A tyrosine on a loop of the target, a bromodomain-containing protein from Bilateria, marks this site, with hydrophobic side chains and several arginines nearby.

Target sequence: MYSSYEYSYPHSKEQQPIDPEQLFMTLKNILQQVKSHAAAWPFQKPVDKCEAPDYYDHIKFPMDLKSMQDRLKNRYYVHKRIFTADMTRIFSNCRAYNDPDTEYYKCANTLEKFLHQKLKEFKLLD

Starting minibinder, 93 residues: RSELSEEEQERLVQIIRDALEEAREAAEEGEDALIVQQGFFAQGLRRSKLRVTPEGVREAYRRAAREEGLEDEPPEEAEERIRLLLEAVRAVQ

Co-folded model of the target and the binder:
Amino acid sequence: MYSSYEYSYPHSKEQQPIDPEQLFMTLKNILQQVKSHAAAWPFQKPVDKCEAPDYYDHIKFPMDLKSMQDRLKNRYYVHKRIFTADMTRIFSNCRAYNDPDTEYYKCANTLEKFLHQKLKEFKLLD
Amino acid sequence: RSELSEEEQERLVQIIRDALEEAREAAEEGEDALIVQQGFFAQGLRRSKLRVTPEGVREAYRRAAREEGLEDEPPEEAEERIRLLLEAVRAVQ
């Protein structure tokens, strides 16, 4: 009787029924371009605990570009929002762990702007 | 005469259980649990190479939900979760 009536379906789920193969190919292209970007070097692989011993005490949901590539290959990205959520997770983890004046933090901001440009170019912005 | 053996159906149930667990953890972090559930299911189904039917998925969901303590979930929520799993089947198969 309560909440299910008031919040059942956000319209965003129905805005773009995207062909699954088209979405896959588009996300593959975007991911490849992000991985090739000069600012992507801090995010290519999972954070090494030896280099940041306390990282996994603070970051509960790690993400990196290699993990995203594996997910893409296994067809995890069946919606644009889950792809952008993983990318955003990479950047937010970086900004949460590192000080704003570090090179890591600056790379996250730069790469996120690049991602946003690509999402706009391929019409994947909400 | 089923499309999946009982062993294969049990594997399907486990894939759904794992997706439900990941979705629950995602919700704790403010992520969209339904999309995370869908993504983990798609990935698990792809890796398993199982070929499934809508009826097999519905049955497996009901078993997984029961085993994860979700038997009391609202029917509308269960149907939405199932609908998204079936959408993932179409994307993977």
């Amino acid at each position: 009787m309560y909440s299910s009536y008031e919040y059942s379906y956000p319209h965003s789920k129905e805005q773009q029924p995207i062909d699954p193969e088209q979405l896959f190919m588009t996300l593959k292209n975007i991911l490849q371009q992000v991985k090739s970007h000069a600012a992507a070097w801090p995010f290519q692989k999972p954070v090494d605990k030896c280099e940041a011993p306390d990282y996994y005490d603070h970051i509960k949901f790690p993400m990196d570009l290699k993990s995203m590539q594996d997910r893409l290959k296994n067809r995890y990205y069946v919606h644009k929002r889950i792809f952008t959520a993983d990318m955003t997770r990479i950047f937010s983890n970086c900004r949460a762990y590192n000080d704003p004046d570090t090179e890591y933090y600056k790379c996250a901001n730069t790469l996120e702007k690049f991602l946003h440009q690509k999402l706009k170019e391929f019409k994947l912005l909400d | 005469r089923s499309e999946l053996s009982e062993e294969e159906q049990e594997r399907l149930v486990q894939i759904i259980r794992d997706a439900l667990e990941e979705a629950r953890e995602a919700a704790e972090e403010g992520e969209d649990a339904l999309i995370v559930q869908q993504g983990f299911f798609a990935q698990g189904l792809r890796r398993s190479k199982l070929r499934v039917t809508p009826e097999g998925v519905r049955e497996a969901y009901r078993r997984a939900a029961r085993e994860e303590g979700l038997e009391d979930e609202p029917p509308e929520e269960a149907e939405e979760r199932i609908r998204l799993l079936l959408e993932a089947v179409r994307a993977v198969q």

That tyrosine is Tyr76. The binder's second helix lies across it and the target's Asn74, Val78 and Ile82, while acidic residues in the preceding binder loop pair with target Arg81 and Arg89. Every structure and effect on binding described here is a computational prediction, not an experimental measurement. Each round makes swaps in the template, the best design so far.

## Round 1: Gln43

Glutamate goes in place of the binder's Gln43, which rests against target Asn74 and Tyr76 from helix 2. The variant is expected to be a weaker binder and is dropped. It has no reliable pose, but partly burying a charge here may be costly.

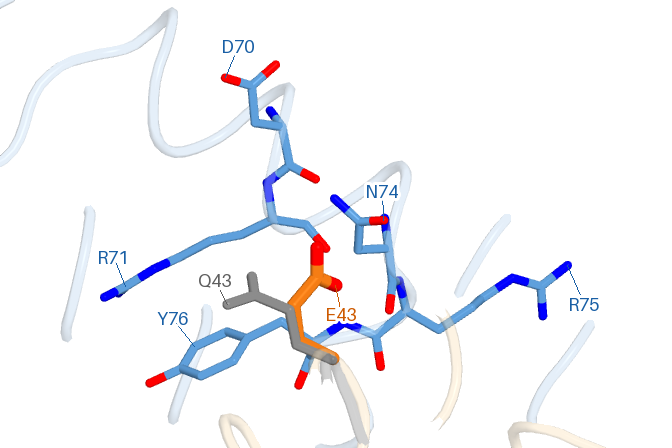
Glutamate (orange) in place of Gln43 (gray), overlaid on the template's pose, with target residues including Asn74 and Tyr76 in blue. The close-ups each come from a single predicted structure, whose polar contacts are dashed; the text follows the consensus of the predictions, so the two can differ.

## Round 2: Glu31 and Arg47

The binder takes tryptophan in place of Glu31, a loop residue salt-bridged to target Arg89, and phenylalanine in place of Arg47, which meets target Asn74. The pair is computed to be unfavorable. No dependable complex emerges; losing the salt bridge is a plausible cause, though either swap could be responsible.

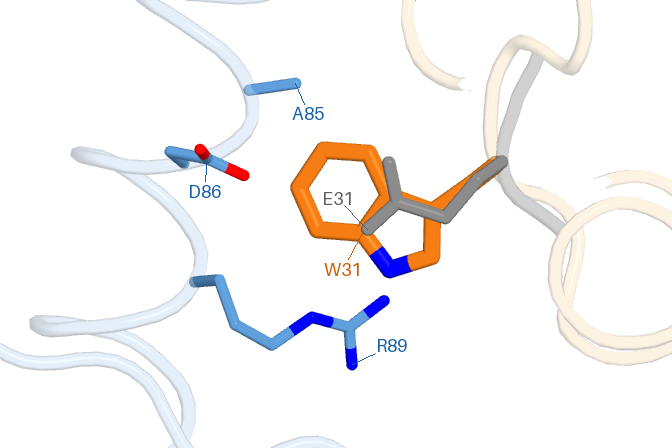
Tryptophan in place of Glu31, overlaid on the template's pose near target Ala85, Asp86 and Arg89.

## Round 3: Glu25

Leucine is tried in place of Glu25, a helix 1 residue that only grazes target Phe61. This design is expected to be a much stronger binder and becomes the template. Leu25 makes no lasting target contact, so direct packing does not explain the gain. The binder shifts, however, and may sit better as a whole.

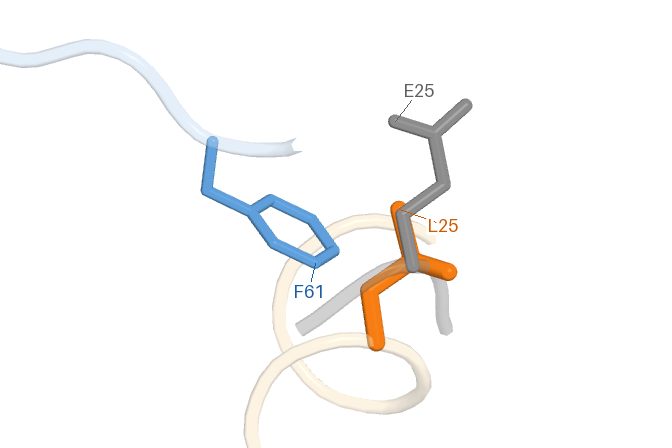
Leucine in place of Glu25, with target Phe61.

## Round 4: Ile35 and Phe40

Helix 2 receives arginine in place of Ile35, which now touches target His79 and Ile82, and tyrosine in place of Phe40, which leans on target Tyr76. Together they are computed to be strongly unfavorable, and the pose becomes uncertain. Arginine may suit a hydrophobic contact near target Arg81 poorly, but this round alone cannot separate the swaps.

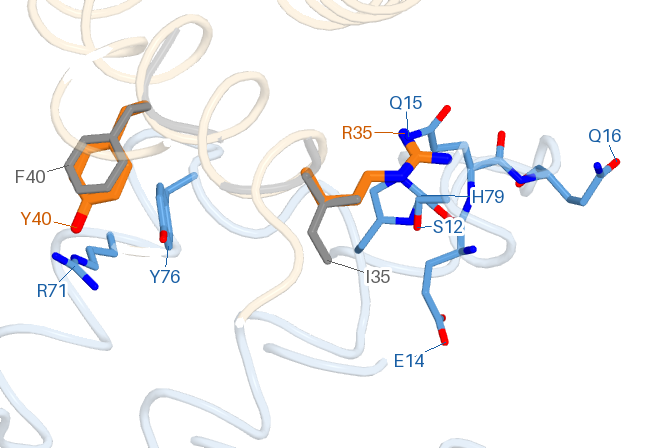
Arginine in place of Ile35 and tyrosine in place of Phe40, overlaid on the template's pose near target Arg71, Tyr76 and His79.

## Round 5: Phe40

Arginine goes in place of Phe40, the binder's aromatic partner for target Tyr76. A much weaker binder is expected. The variant cannot be placed reliably, probably because it trades ring packing for a positive charge near target Arg71.

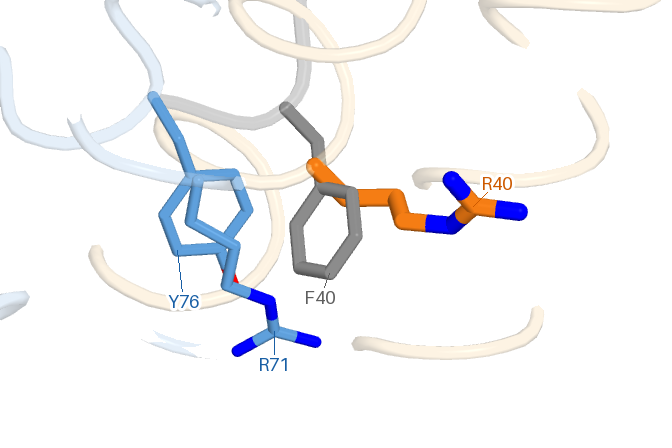
Arginine in place of Phe40, with target Arg71 and Tyr76.

## Round 6: Ile35 and Phe40

This round puts leucine in place of Ile35, which contacts target His79 and Ile82, and tyrosine in place of Phe40, beside target Tyr76. The combination is computed to be favorable, and both swaps join Leu25 in the template.

In a shifted pose, Leu35 reaches target Arg81 as well as His79 and Ile82. Tyr40 keeps the ring contact and adds a hydrogen bond to target Arg71. Either swap could supply the gain. Round 4 differs only at position 35, so leucine is clearly preferred to arginine there.

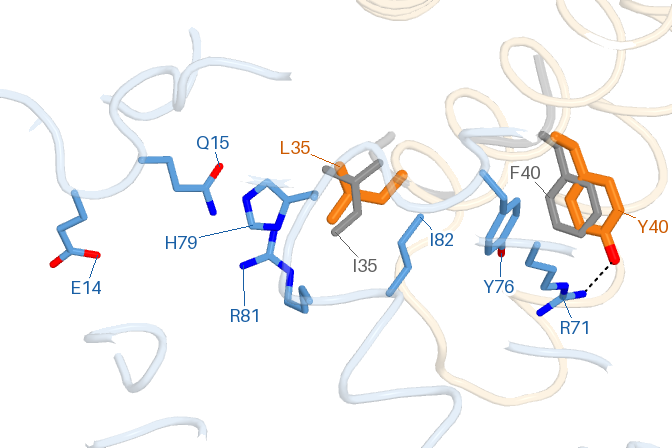
Leucine in place of Ile35 and tyrosine in place of Phe40, with target Arg71, Tyr76, His79, Arg81 and Ile82.

## Round 7: Ser2 and Arg63

The swaps are proline in place of Ser2, near the binder's amino terminus, and glutamine in place of Arg63, on helix 3. Neither original residue has a steady target contact. Predicted binding is essentially unchanged, and the template stays. The new residues also make no lasting contact, which fits that result.

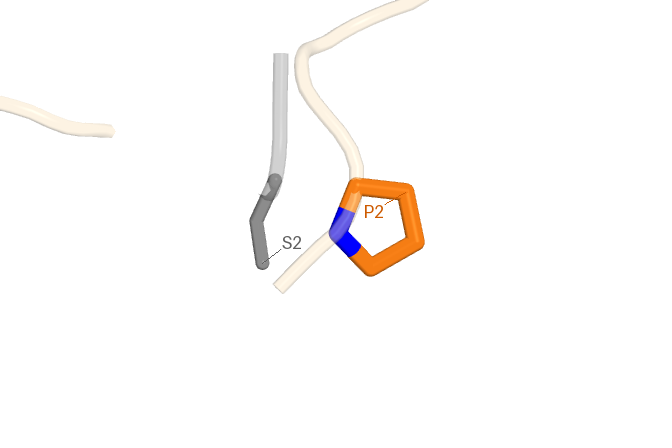
Proline in place of Ser2, with the template overlaid on the new pose and no target residue nearby.

## Round 8: Gly39

Phenylalanine goes in place of Gly39, where helix 2 brushes target Tyr76, Val78 and Ile82. The swap is computed to be highly unfavorable and leaves no trustworthy pose. Glycine likely lets the helix approach closely, with no room for a ring.

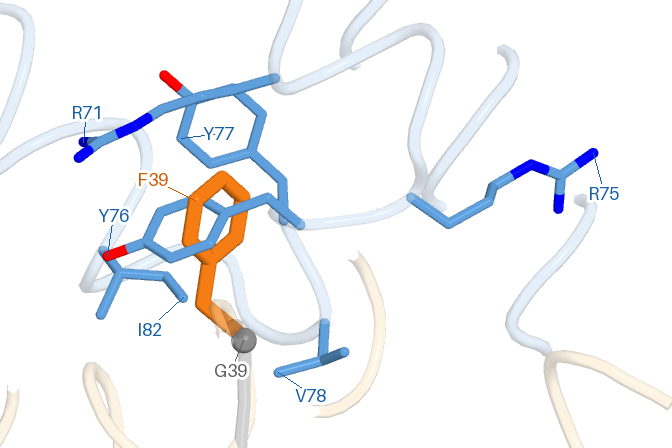
Phenylalanine in place of Gly39, overlaid on the template's pose near target Tyr76, Val78 and Ile82.

## Round 9: Leu34 and Arg47

Helix 2 takes alanine in place of Leu34, which has no regular target partner, and tyrosine in place of Arg47, which touches target Asn74. The result is expected to be a far weaker binder. Its placement is unresolved. Leu34 may support the binder's fold, or position 47 may tolerate rings poorly, as round 2 would also allow.

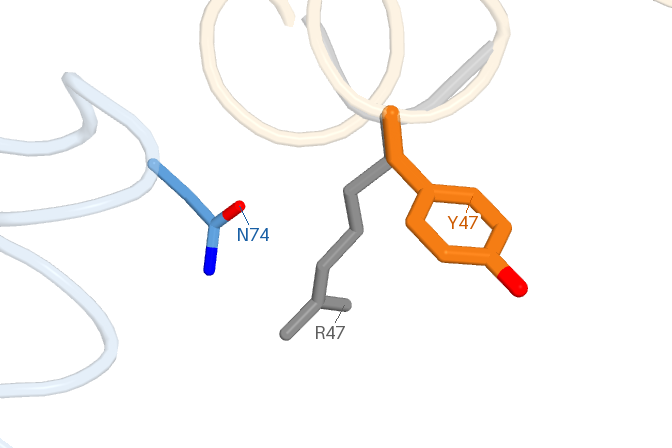
Tyrosine in place of Arg47, overlaid on the template's pose beside target Asn74.

## Round 10: Gln43

Asparagine in place of Gln43 shortens the binder side chain lying against target Asn74 and Tyr76. This is computed to be very unfavorable, with no well-defined complex. Taken with round 1, it suggests that both glutamine's reach and its neutral amide matter.

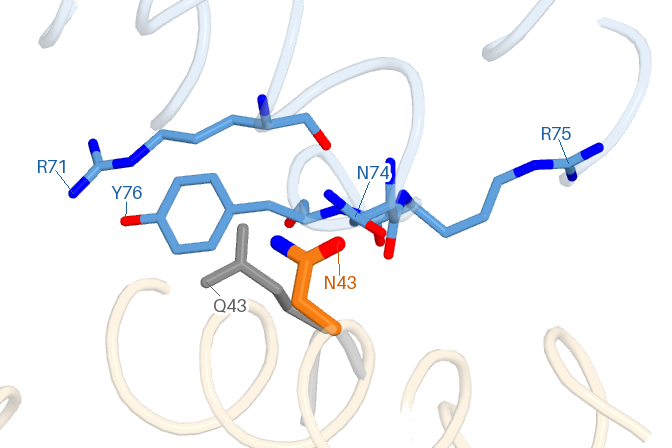
Asparagine in place of Gln43, overlaid on the template's pose near target Asn74 and Tyr76.

## Round 11: Gln37

Methionine is tried in place of Gln37, a helix 2 residue without a consistent target contact. The variant is expected to be a weaker binder. Methionine finds no partner on the target either, so the contacts leave the loss unexplained.

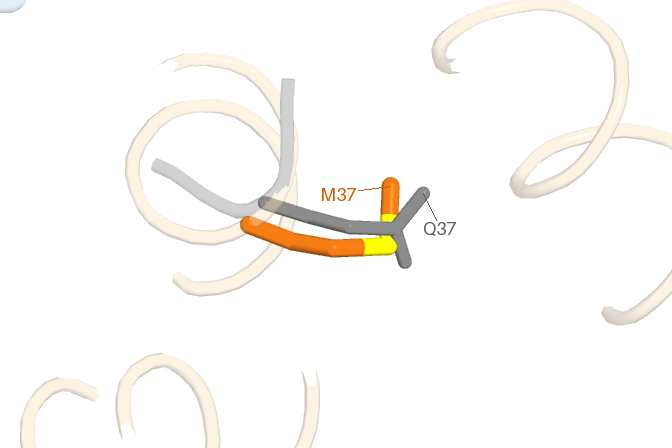
Methionine in place of Gln37, with no target residue close enough to show.

## Round 12: Arg46

Alanine goes in place of the binder's Arg46, which lies against target Asn74 and Arg75, close to the latter's like charge. The swap is computed to be strongly unfavorable.

Ala46 touches only target Arg75. Elsewhere, binder Leu35 loses target His79 and binder Arg47 loses target Asn74, while the binder gains packing from Glu31 onto Arg89 and from Ala42 and Ala91 onto Val78. The long side chain's packing seems to outweigh any charge repulsion.

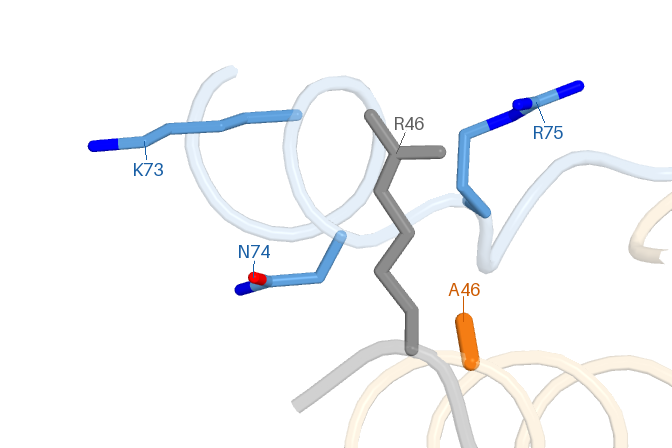
Alanine in place of Arg46, with target Lys73, Asn74 and Arg75.

## Round 13: Leu35 and Gln38

The binder gets valine in place of Leu35, which sits against target His79, Arg81 and Ile82, and isoleucine in place of Gln38, which covers target Val78. A much weaker binder is expected, and no convincing pose is found. Both new residues branch near the backbone, which may strain the helix or spoil its fit; their separate effects are unknown.

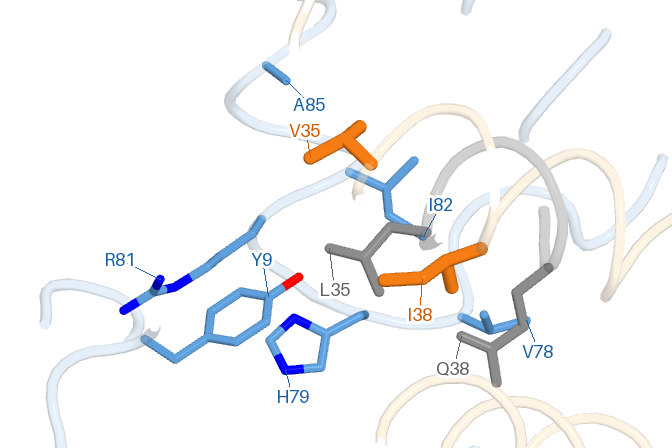
Valine in place of Leu35 and isoleucine in place of Gln38, with target Val78, His79, Arg81 and Ile82.

## Round 14: Glu29 and Arg47

Glutamine goes in place of Glu29, a helix 1 residue that touches target Phe61 and salt-bridges to Arg89, and alanine in place of Arg47, next to target Asn74. These swaps are computed to be highly unfavorable. The binder moves: Gln29 keeps the Phe61 contact without the salt bridge, and Ala47 has no stable contact. Either loss could account for the decline.

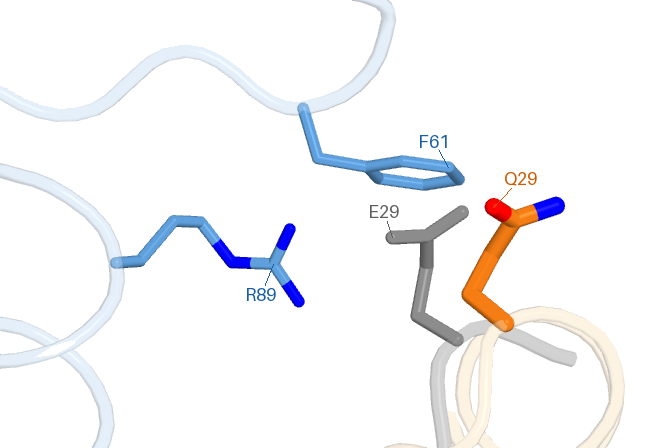
Glutamine in place of Glu29, with target Phe61 and Arg89.

## Round 15: Glu31 and Gly39

The binder carries asparagine in place of Glu31, which pairs with target Arg89, and tyrosine in place of Gly39, which skims target Tyr76, Val78 and Ile82. It is expected to be a far weaker binder. The pose is unreliable. Crowding at position 39 would match round 8, and removing the acid may add to the cost.

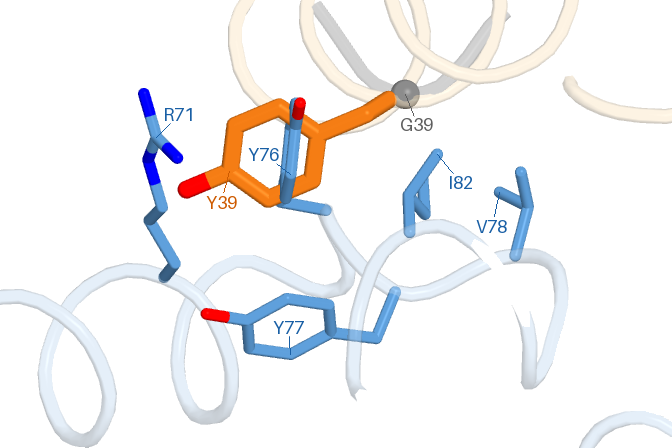
Tyrosine in place of Gly39, overlaid on the template's pose near target Tyr76, Val78 and Ile82.

## Round 16: Arg63

Glutamine in place of Arg63, a helix 3 residue with no steady hold on the target, is now tried alone. It is computed to be unfavorable. Gln63 likewise makes no lasting contact, so the interface explains neither this loss nor the neutral result alongside proline in round 7.

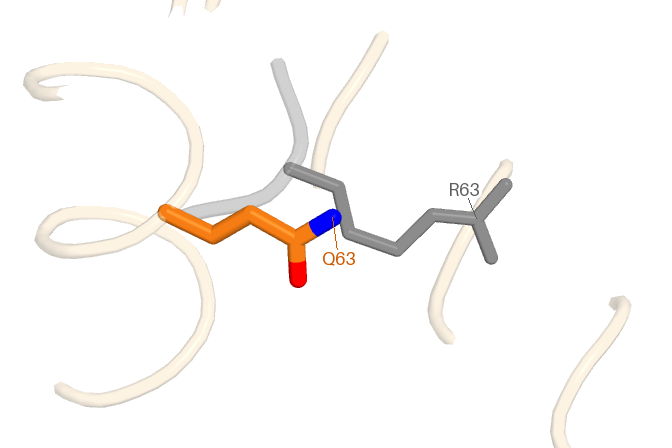
Glutamine in place of Arg63, with no target residue nearby.

## What the target wants

The best design comes from round 6, with leucine in place of Glu25, leucine in place of Ile35 and tyrosine in place of Phe40. Its interface is modelled with confidence, and it is expected to be a much stronger binder than the starting design.

Final sequence: RSELSEEEQERLVQIIRDALEEARLAAEEGEDALLVQQGYFAQGLRRSKLRVTPEGVREAYRRAAREEGLEDEPPEEAEERIRLLLEAVRAVQ

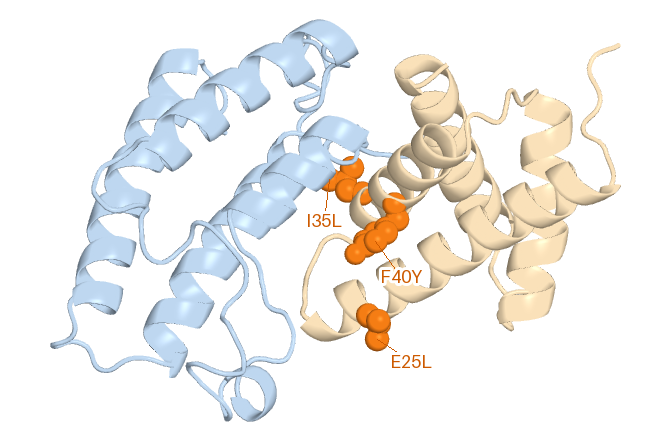
The final complex, with the target pale blue, the binder pale orange and the changed side chains as orange spheres.

The predictions favor an interface carried by binder helix 2. Leucine at 35 fits against target His79, Arg81 and Ile82, and tyrosine at 40 meets target Tyr76 while hydrogen bonding to Arg71. Glycine suits position 39, glutamine 43 and the long arginine 46. The binder's Gln38, its Arg47 and its acids at 29 and 31, which face target Arg89, also look worth keeping, though they are changed only in paired swaps. Binder Asp32, paired with target Arg81, is untested. At 25, leucine is preferred to glutamate despite making no steady contact.

The predictions disfavor rings at binder position 39, arginine at 35 or 40, an acid or a shorter amide at 43, and trimming 46 to alanine. Even positions without steady target contacts, such as 37 and 63, can carry a computed cost when changed.